# Designing a minibinder against a calcineurin-like phosphoesterase

A tyrosine in one of the target's strands marks this site, pairing backbone to backbone with a strand of a 79-residue minibinder. The target is a calcineurin-like phosphoesterase domain-containing protein from Deltaproteobacteria bacterium CG11_big_fil_rev_8_21_14_0_20_45_16, possibly just one domain of it. All structures and binding effects here are computed, and only experiments could confirm them.

Target sequence: MADRRWKSVVGDDDTVYYLGDFALANRAVEVFGPRLNGQKYLIMGNHDTCHPRHKKRALLGREIYEAAGFQMFELARTLEIGGQQVLLNHMPYLSEEPSPDGYQPKFKELRSKAEGRWLLHGHIHEKWKIKNRMVNVGVDVWDFYPVPMTEIEKILLQS

Starting binder: RIYLRAFGGGLRQFYREPSPRDPYLDDADELGVDYDPEVQRLLNELVDAVANDEPQSKVVRLVNEIYDAMEELVRRARQ

Folding the sequences together gives this model.
């Protein structure tokens, strides 16, 4: 499944920033996490049990994710990409416009302020690939392949 | 050398076909689907089925059972 796409491109010396959610259940982390090679950095999603929102359960979740090879448990991070400061967060920015179907965004407190920065994110499945200085790196819009940093650089250059 | 990836908490990591039911997961987050014993039991069963290369028909059945359980949680909370 998704781990075949990962293994086909990610080598043992490569790095993956995983912007959550890796799993909906700890069992998936225990079973599938160790099968994924490379250095795995986690920007935690709302379903990742290591996320602080899960309170006491996050202590066990952290241990399980660490044992599966994940490290650097952050809610958000900035990287320099293509000469720009780029934000990494599982959650997209808040839209200023109401959703056409009346949907109200959840987890507003987890969302970063844009302040003119590009954002790499997940969460929204296939709603968009690129929108308003946001790049969705979710599997749903990348045929389940990890997105190479060079692809992000190209997107930033073309803007 | 450096890659990025994300997933939105859906079950599509276990099968490739689109599912119109995925939007229910966002609503279920508010209701504590991460802690519901029946949802978690089914997720564990799904993980094991995938890990053991069991037939896709079983995987799809488990996915649908999980969505049914999540939809029930949403229905009860929306009353």
């Amino acid at each position: 499944m998704a781990d075949r796409r990962w293994k086909s491109v990610v080598g043992d010396d490569d790095t993956v920033y995983y912007l959550g959610d890796f799993a909906l259940a700890n069992r998936a982390v225990e079973v599938f996490g160790p099968r994924l090679n490379g250095q795995k950095y986690l920007i935690m999603g709302n379903h990742d049990t290591c996320h602080p929102r899960h309170k006491k359960r996050a202590l066990l979740g952290r241990e399980i994710y660490e044992a599966a090879g994940f490290q650097m448990f952050e809610l958000a991070r900035t990287l320099e990409i293509g000469g720009q400061q780029v934000l990494l967060n599982h959650m997209p920015y808040l839209s200023e416009e109401p959703s056409p179907d009346g949907y109200q965004p959840k987890f507003k407190e987890l969302r970063s302020k844009a302040e003119g920065r590009w954002l790499l994110h997940g969460h929204i499945h296939e709603k968009w690939k690129i929108k308003n200085r946001m790049v969705n790196v979710g599997v749903d819009v990348w045929d389940f392949y990890p997105v190479p940093m060079t692809e992000i650089e190209k997107i930033l250059l073309q803007s | 050398r450096i890659y990025l990836r994300a997933f939105g908490g859906g079950l599509r990591q276990f099968y490739r076909e689109p599912s119109p039911r995925d939007p229910y997961l966002d609503d279920a987050d508010e209701l504590g689907v991460d802690y519901d014993p029946e949802v978690q039991r089914l997720l564990n069963e799904l993980v094991d089925a995938v890990a053991n290369d069991e037939p896709q028909s079983k995987v799809v059945r488990l996915v649908n059972e999980i969505y049914d359980a999540m939809e029930e949680l949403v229905r009860r909370a929306r009353q």

That tyrosine is target Y17. Beyond the binder's strand, its first helix lies near target H47 and K106, and its second against the target helix bearing R27 and F32. Substitutions always refer to the binder. Each variant is built on and compared with the working design, initially the starting binder.

## Variant 1

Q: What does I2M/D22N do in the strand and first helix?

A: It is predicted to be neutral and is not kept. Methionine, hydrophobic like isoleucine, still rests against target Y17 and M149 and keeps the backbone hydrogen bond to M149. Binder position 22 gives up only a faint contact with target H125.

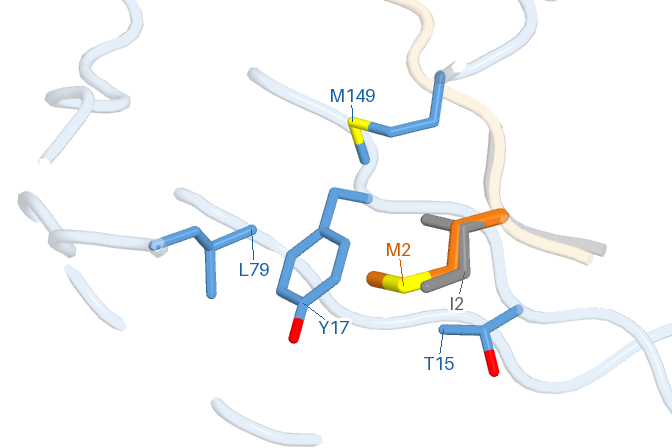
I2M is shown with target T15, Y17, L79 and M149, the old side chain in gray, the new in orange and the target residues in blue. Only one of the repeated predictions is pictured each time, with dashes for its possible hydrogen bonds; some don't hold up in repeat predictions, and the text doesn't count them.

## Variant 2

Q: How does N44E fare in the second helix?

A: Predicted binding is unchanged, so N44 stays. Both side chains lie against target R27. Glutamate could in principle pair with that arginine, but no salt bridge appears.

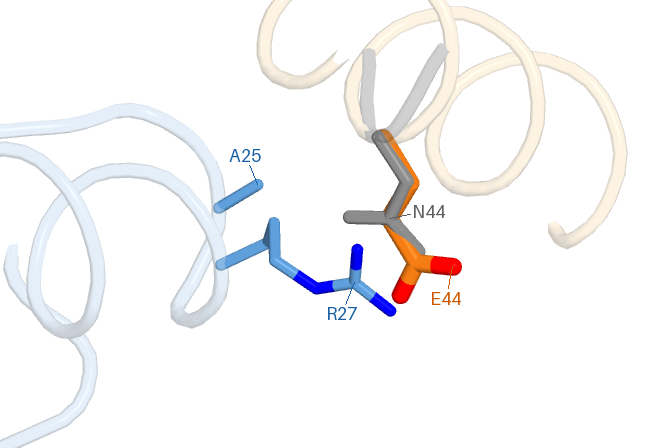
N44E is shown with target A25 and R27.

## Variant 3

Q: What follows from L4Y in the strand?

A: There is no predicted gain or loss, and L4 remains. Tyrosine keeps leucine's contacts with target Y17, L88, L120, V137 and M149 and also reaches I152. This hydrophobic pocket seems to have room for a ring without rewarding it.

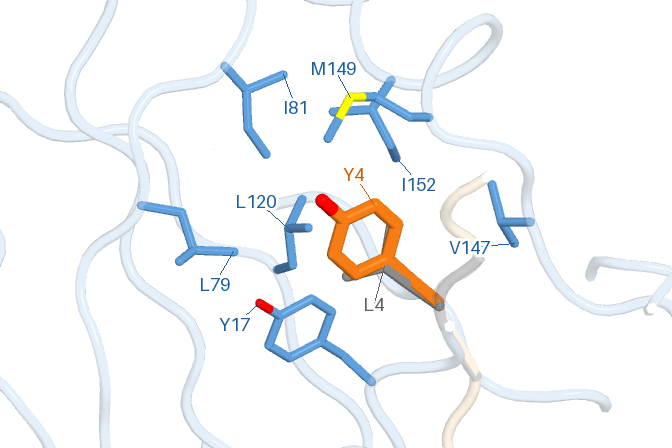
L4Y is shown with target Y17, L79, I81, L120, V147, M149 and I152.

## Variant 4

Q: What is the effect of D26I in the first helix?

A: The substitution is predicted to be neutral and is dropped. Aspartate only grazes target Y103 and H123, and isoleucine finds no lasting partner, so little is given up.

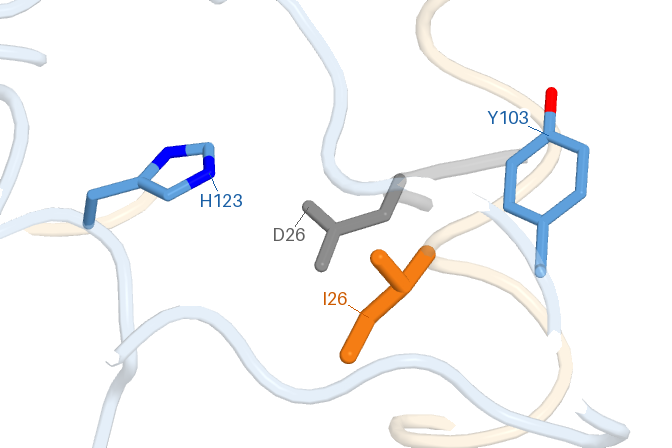
D26I is shown with target Y103 and H123.

## Variant 5

Q: How does D27N/D48E, spanning the first two helices, compare?

A: Predicted binding is reduced, and the pair is discarded. Binder E48 preserves the salt bridge to target R27, while binder N27 loses slight contacts with target Y103 and K106. Binder D34 also loses its salt bridge to target R53 and its contact with H54. Removing a negative charge near a lysine may matter, but neither substitution is tested alone.

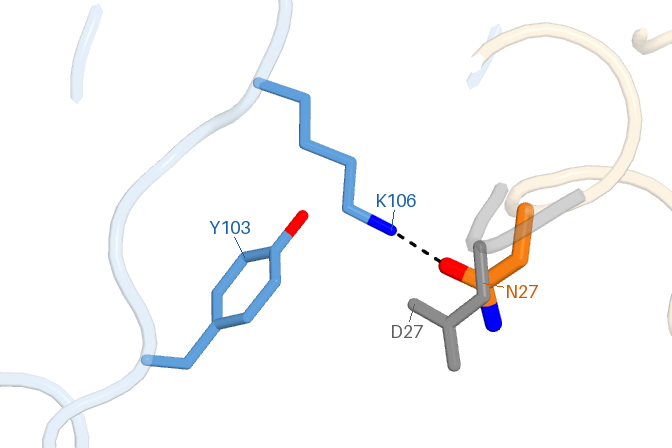
D27N is shown with target Y103 and K106.

## Variant 6

Q: What happens with Y3V/R5G in the strand?

A: The pair is predicted to be neutral and is not adopted. Valine retains contact with target V16 and P146 through P148 but loses V9, V10 and D14. Glycine gives up the side-chain contacts with target W6, Y18, V139 and F144.

Both positions keep their backbone hydrogen bonds, and binder R1 gains a salt bridge to target D14. Strand pairing, perhaps helped by that bridge, may explain the tolerance.

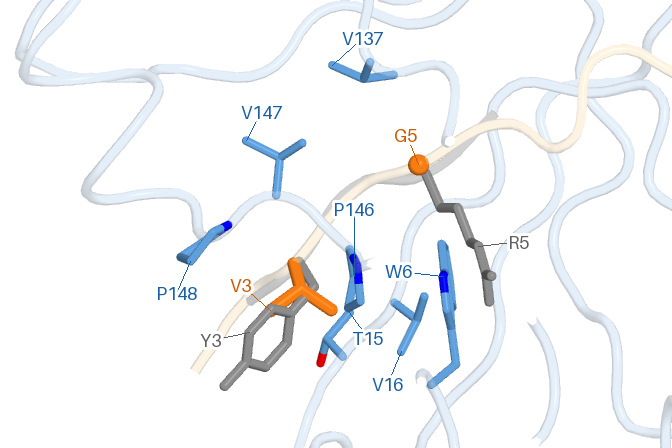
Y3V/R5G is shown with target W6, T15, V16, V137, P146, V147 and P148.

## Variant 7

Q: What does D26W/D29L do in the first helix?

A: It leaves predicted binding unchanged and is set aside. Tryptophan settles against target H125 and E126. Leucine trades aspartate's side-chain hydrogen bonds to target N46 and H47 for contact with L24 and a backbone bond to H47. Binder R12 loses its salt bridge to target E126. New packing may roughly offset the lost polar interactions.

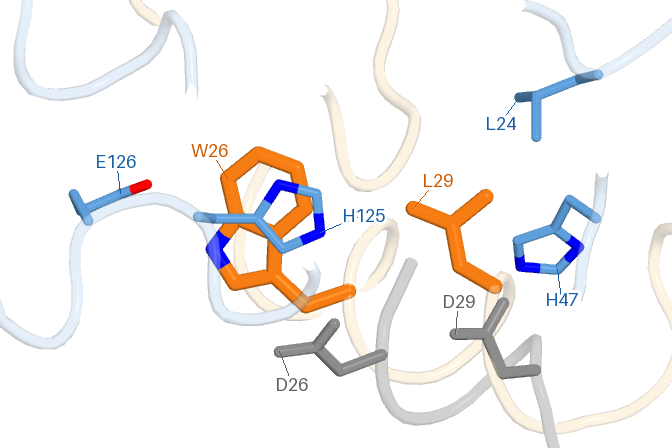
D26W/D29L is shown with target L24, H47, H125 and E126, the old binder laid onto the new pose.

## Variant 8

Q: What comes of P23Q/P37A in the first two helices?

A: This is a predicted gain and becomes the working design. Neither proline has a consistent target contact; glutamine merely brushes target K106, and alanine stays clear. Elsewhere, binder Q13 gains a hydrogen bond to the backbone of target F22, binder D26 bonds to target N46, and binder R16 meets target F144. Binder D34 lets go of target H47 and R53.

Proline restricts the backbone and lacks an amide hydrogen, so replacing it may let the helices settle differently. Neither substitution can be credited alone.

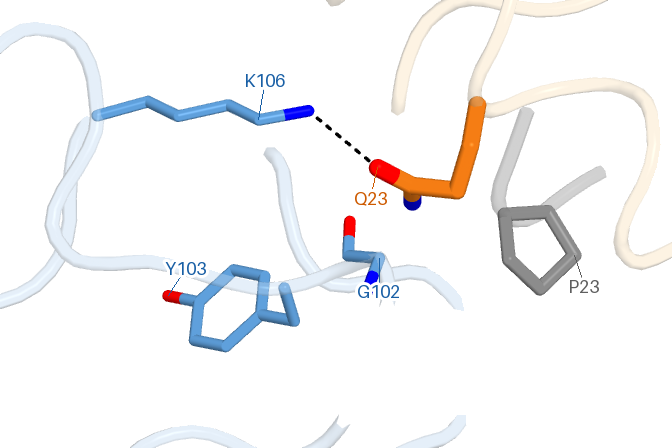
P23Q is shown with target G102, Y103 and K106.

## Variant 9

Q: How does L25I/A51M fare in the first two helices?

A: It is predicted to be deleterious and is not kept. Isoleucine sits more firmly against target L24, while methionine leaves alanine's place on target F32 for V31 and R35. Binder D26 loses its bond to target N46. The longer side chain at 51 may fit poorly, though the branched isoleucine could also be responsible.

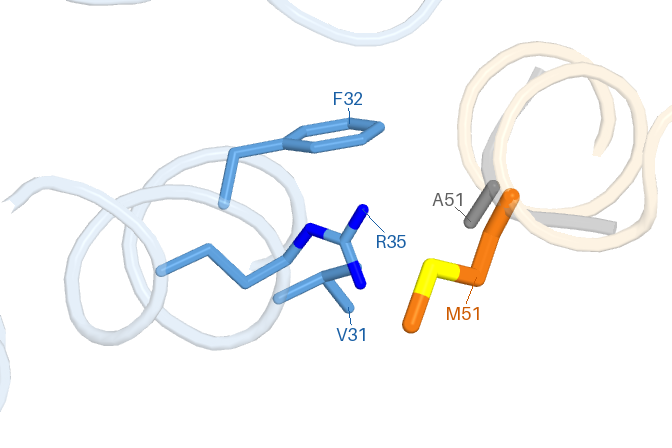
A51M is shown with target V31, F32 and R35.

## Variant 10

Q: What does D36P do in the loop before the second helix?

A: Predicted binding is unchanged, and D36 stays. Neither residue engages the target, and the loop appears to tolerate proline's rigidity.

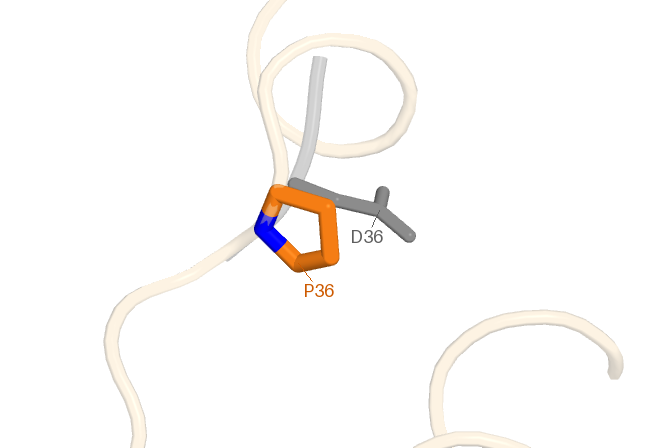
D36P is shown, with no target residue close enough to be drawn.

## Variant 11

Q: What results from L25Y/L43Y in the first two helices?

A: The result is a predicted loss, so both leucines remain. Binder Y25 only skims target L24 and H125, while binder Y43 spreads from target A25 onto L24 and A28. Binder Q13 loses its bond to target F22, and binder D26 switches from target N46 to H125. The added bulk may unsettle neighboring interactions, though either tyrosine could be the cause.

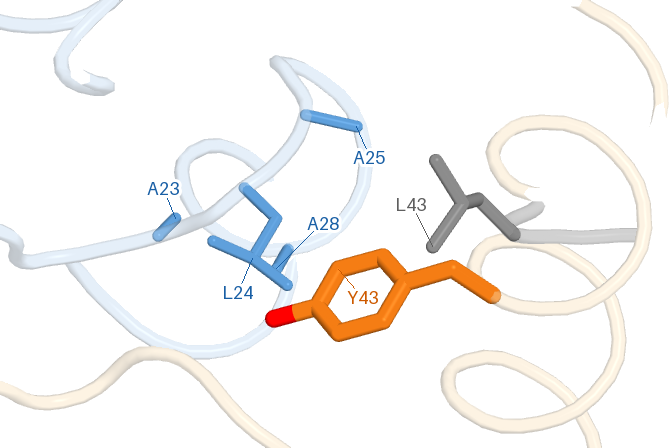
L43Y is shown with target A23, L24, A25 and A28.

## Variant 12

Q: How does Q13D compare in the loop after the strand?

A: It is predicted to be neutral and is not retained. Aspartate cannot donate glutamine's hydrogen bond to the backbone of target F22, and only grazes A2, F22 and F144. That bond therefore seems dispensable on its own.

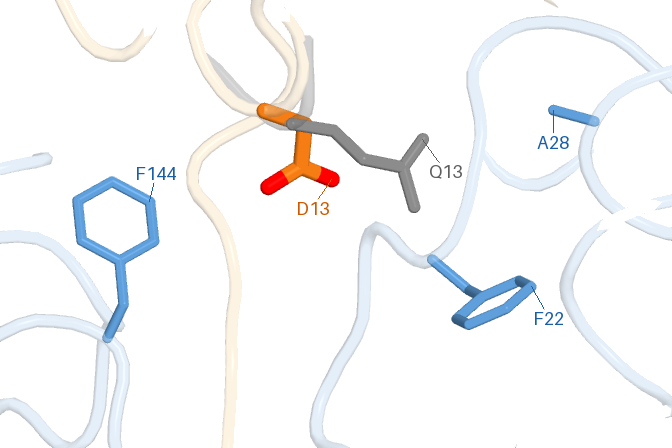
Q13D is shown with target F22, A28 and F144.

## Variant 13

Q: What is the effect of V60K in the third helix?

A: Predicted binding is improved, and K60 joins the working design. Neither side chain contacts the target, and binder F14 even loses contact with target F32, so the contacts do not explain the gain. Lysine favors helices more than valine does, which could help the binder's own fold.

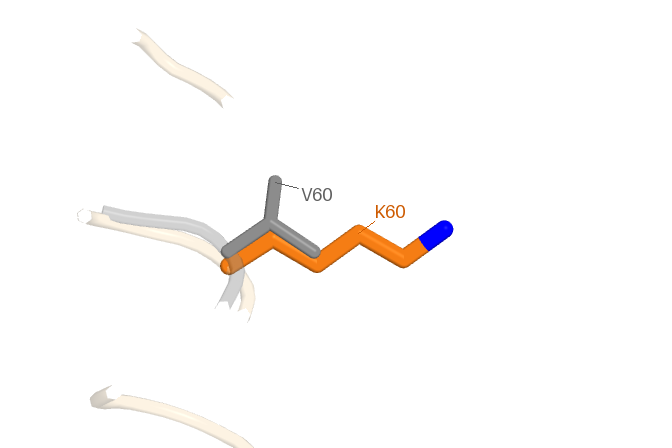
V60K is shown, with no target residue close enough to be drawn.

## Variant 14

Q: What does F7V/L25F do just after the strand and in the first helix?

A: The pair is predicted to be beneficial, and both substitutions are carried forward. Valine loses contact with target F144 but keeps Y18, V139 and the backbone bonds to G20 and D21. Phenylalanine rests against target L24, which leucine scarcely reaches. Binder R5 gains a hydrogen bond to target Y18, and binder F14 returns to target F32.

Better hydrophobic fit is plausible, but the credit cannot be divided. Contact with target L24 is no guarantee, since isoleucine also makes it in variant 9.

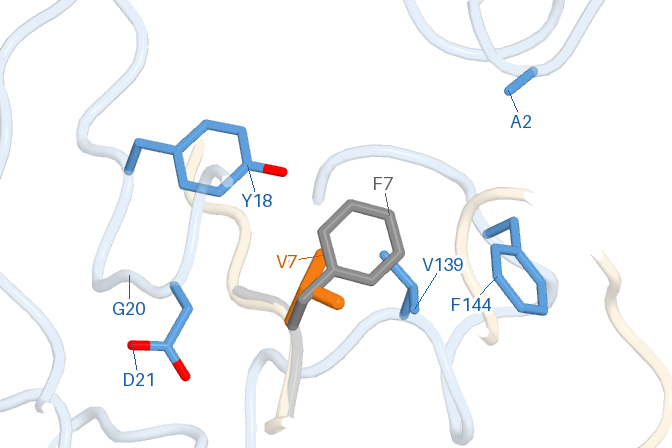
F7V is shown with target A2, Y18, G20, D21, V139 and F144.

## Variant 15

Q: What follows from F25Y/E30D in the first helix?

A: Predicted binding is greatly reduced, and the pair is rejected. Tyrosine leaves target L24 for D101 and Y103, hydrogen bonding to D101. Aspartate, shorter than glutamate, stops lying against target K106 but bonds to N46 and forms a salt bridge with R53. Binder R5 loses its bonds to target Y18 and F144, and binder Q13 its bond to target F22.

The new polar contacts may come at the price of a shifted pose, though neither substitution is isolated.

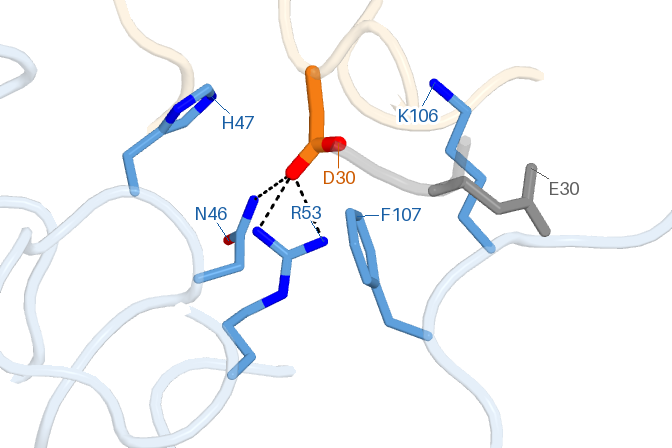
E30D is shown with target N46, H47, R53, K106 and F107, the old binder laid onto the new pose.

## Variant 16

Q: How does V7R fare just after the strand?

A: No change in binding is predicted, so V7 stays. Arginine keeps the backbone bonds to target G20 and D21 and the contact with V139. It adds hydrogen bonds to target Y18 and the F22 backbone, while binder R5 loses its own bond to Y18. Phenylalanine, valine and arginine all preserve the backbone pairing, which may be this position's main job.

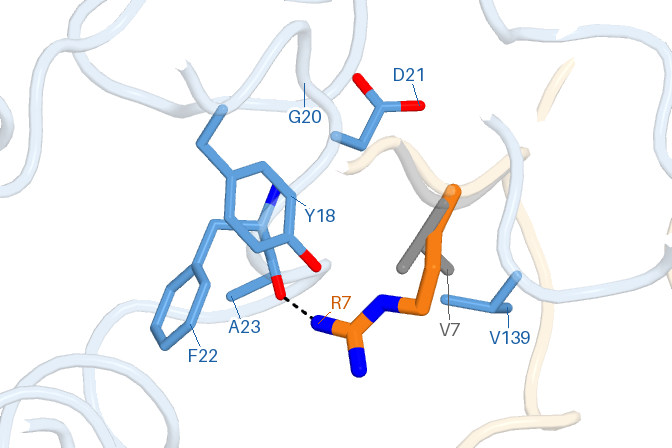
V7R is shown with target Y18, G20, D21, F22, A23 and V139.

## Variant 17

Q: What comes of Y35F/V47K in the second helix and the loop before it?

A: It brings a large predicted loss and is discarded. Phenylalanine moves against target L24, which tyrosine only brushes. Lysine keeps valine's contacts with target R27, A28 and V31 but loses F32, and binder L43 comes away from target A25. A positive charge on a hydrophobic patch beside an arginine is a likely cause, although Y35F may contribute.

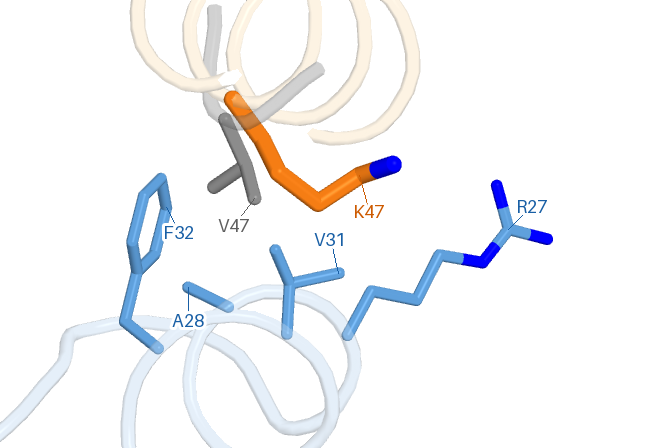
V47K is shown with target R27, A28, V31 and F32.

## Variant 18

Q: What does D22N do by itself in the first helix?

A: It is predicted to be neutral, and D22 remains. As in variant 1, a marginal contact with target H125 disappears; here binder R12 also loses contact with that histidine. The charge at binder position 22 appears to matter little.

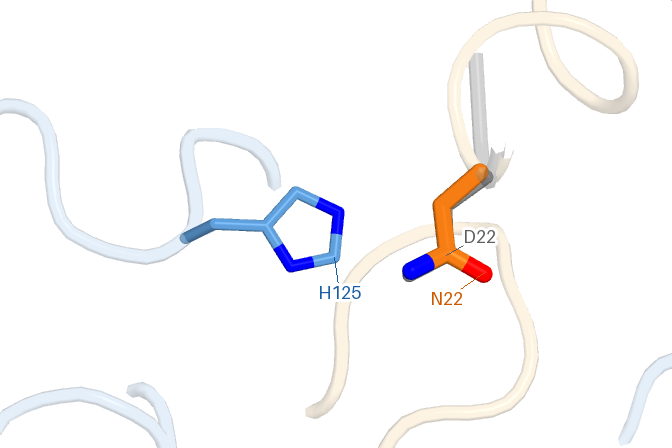
D22N is shown with target H125.

## The resulting design

The best design is variant 14, carrying F7V/P23Q/L25F/P37A/V60K. Its predicted binding is greatly improved over the start, and its interface is modelled with confidence.

Final binder: RIYLRAVGGGLRQFYREPSPRDQYFDDADELGVDYDAEVQRLLNELVDAVANDEPQSKVKRLVNEIYDAMEELVRRARQ

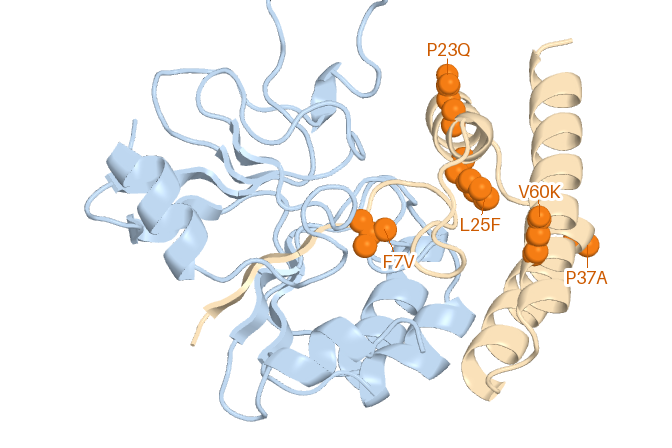
The whole final complex is shown with the target in pale blue, the binder in pale orange and the side chains that differ from the start as orange spheres.

## What this target wants

The predictions favor a binder whose first seven residues pair through their backbone with target T15, Y17, L19, G20 and D21 on one side and V137, V139, V147 and M149 on the other. Binder positions 2 and 4 suit hydrophobic side chains, with no advantage seen for methionine or tyrosine respectively. Positions 3, 5 and 7 tolerate considerable change.

Along the second helix, the favored design sets compact hydrophobic residues, binder L43, V47, V50 and A51, against target A25, A28, V31 and F32, with binder D48 bridging to target R27. In the first helix, binder F25 covers target L24, while acidic residues at 26, 27, 29 and 30 face target N46, H47, R53, K106 and F107, although 26 and 29 accept hydrophobic replacements. Binder R12 pairs with target E126 and D140. Away from the main contacts, the predictions favor lysine at binder position 60 and the joint replacement of the prolines at 23 and 37.

The strongest cautions are Y35F/V47K and F25Y/E30D, followed by L25Y/L43Y, L25I/A51M and D27N/D48E. Each is tested only as a pair, but together they suggest avoiding tyrosine at binder position 25, charge or extra bulk on the second helix's hydrophobic face, and changes to the acids near target K106.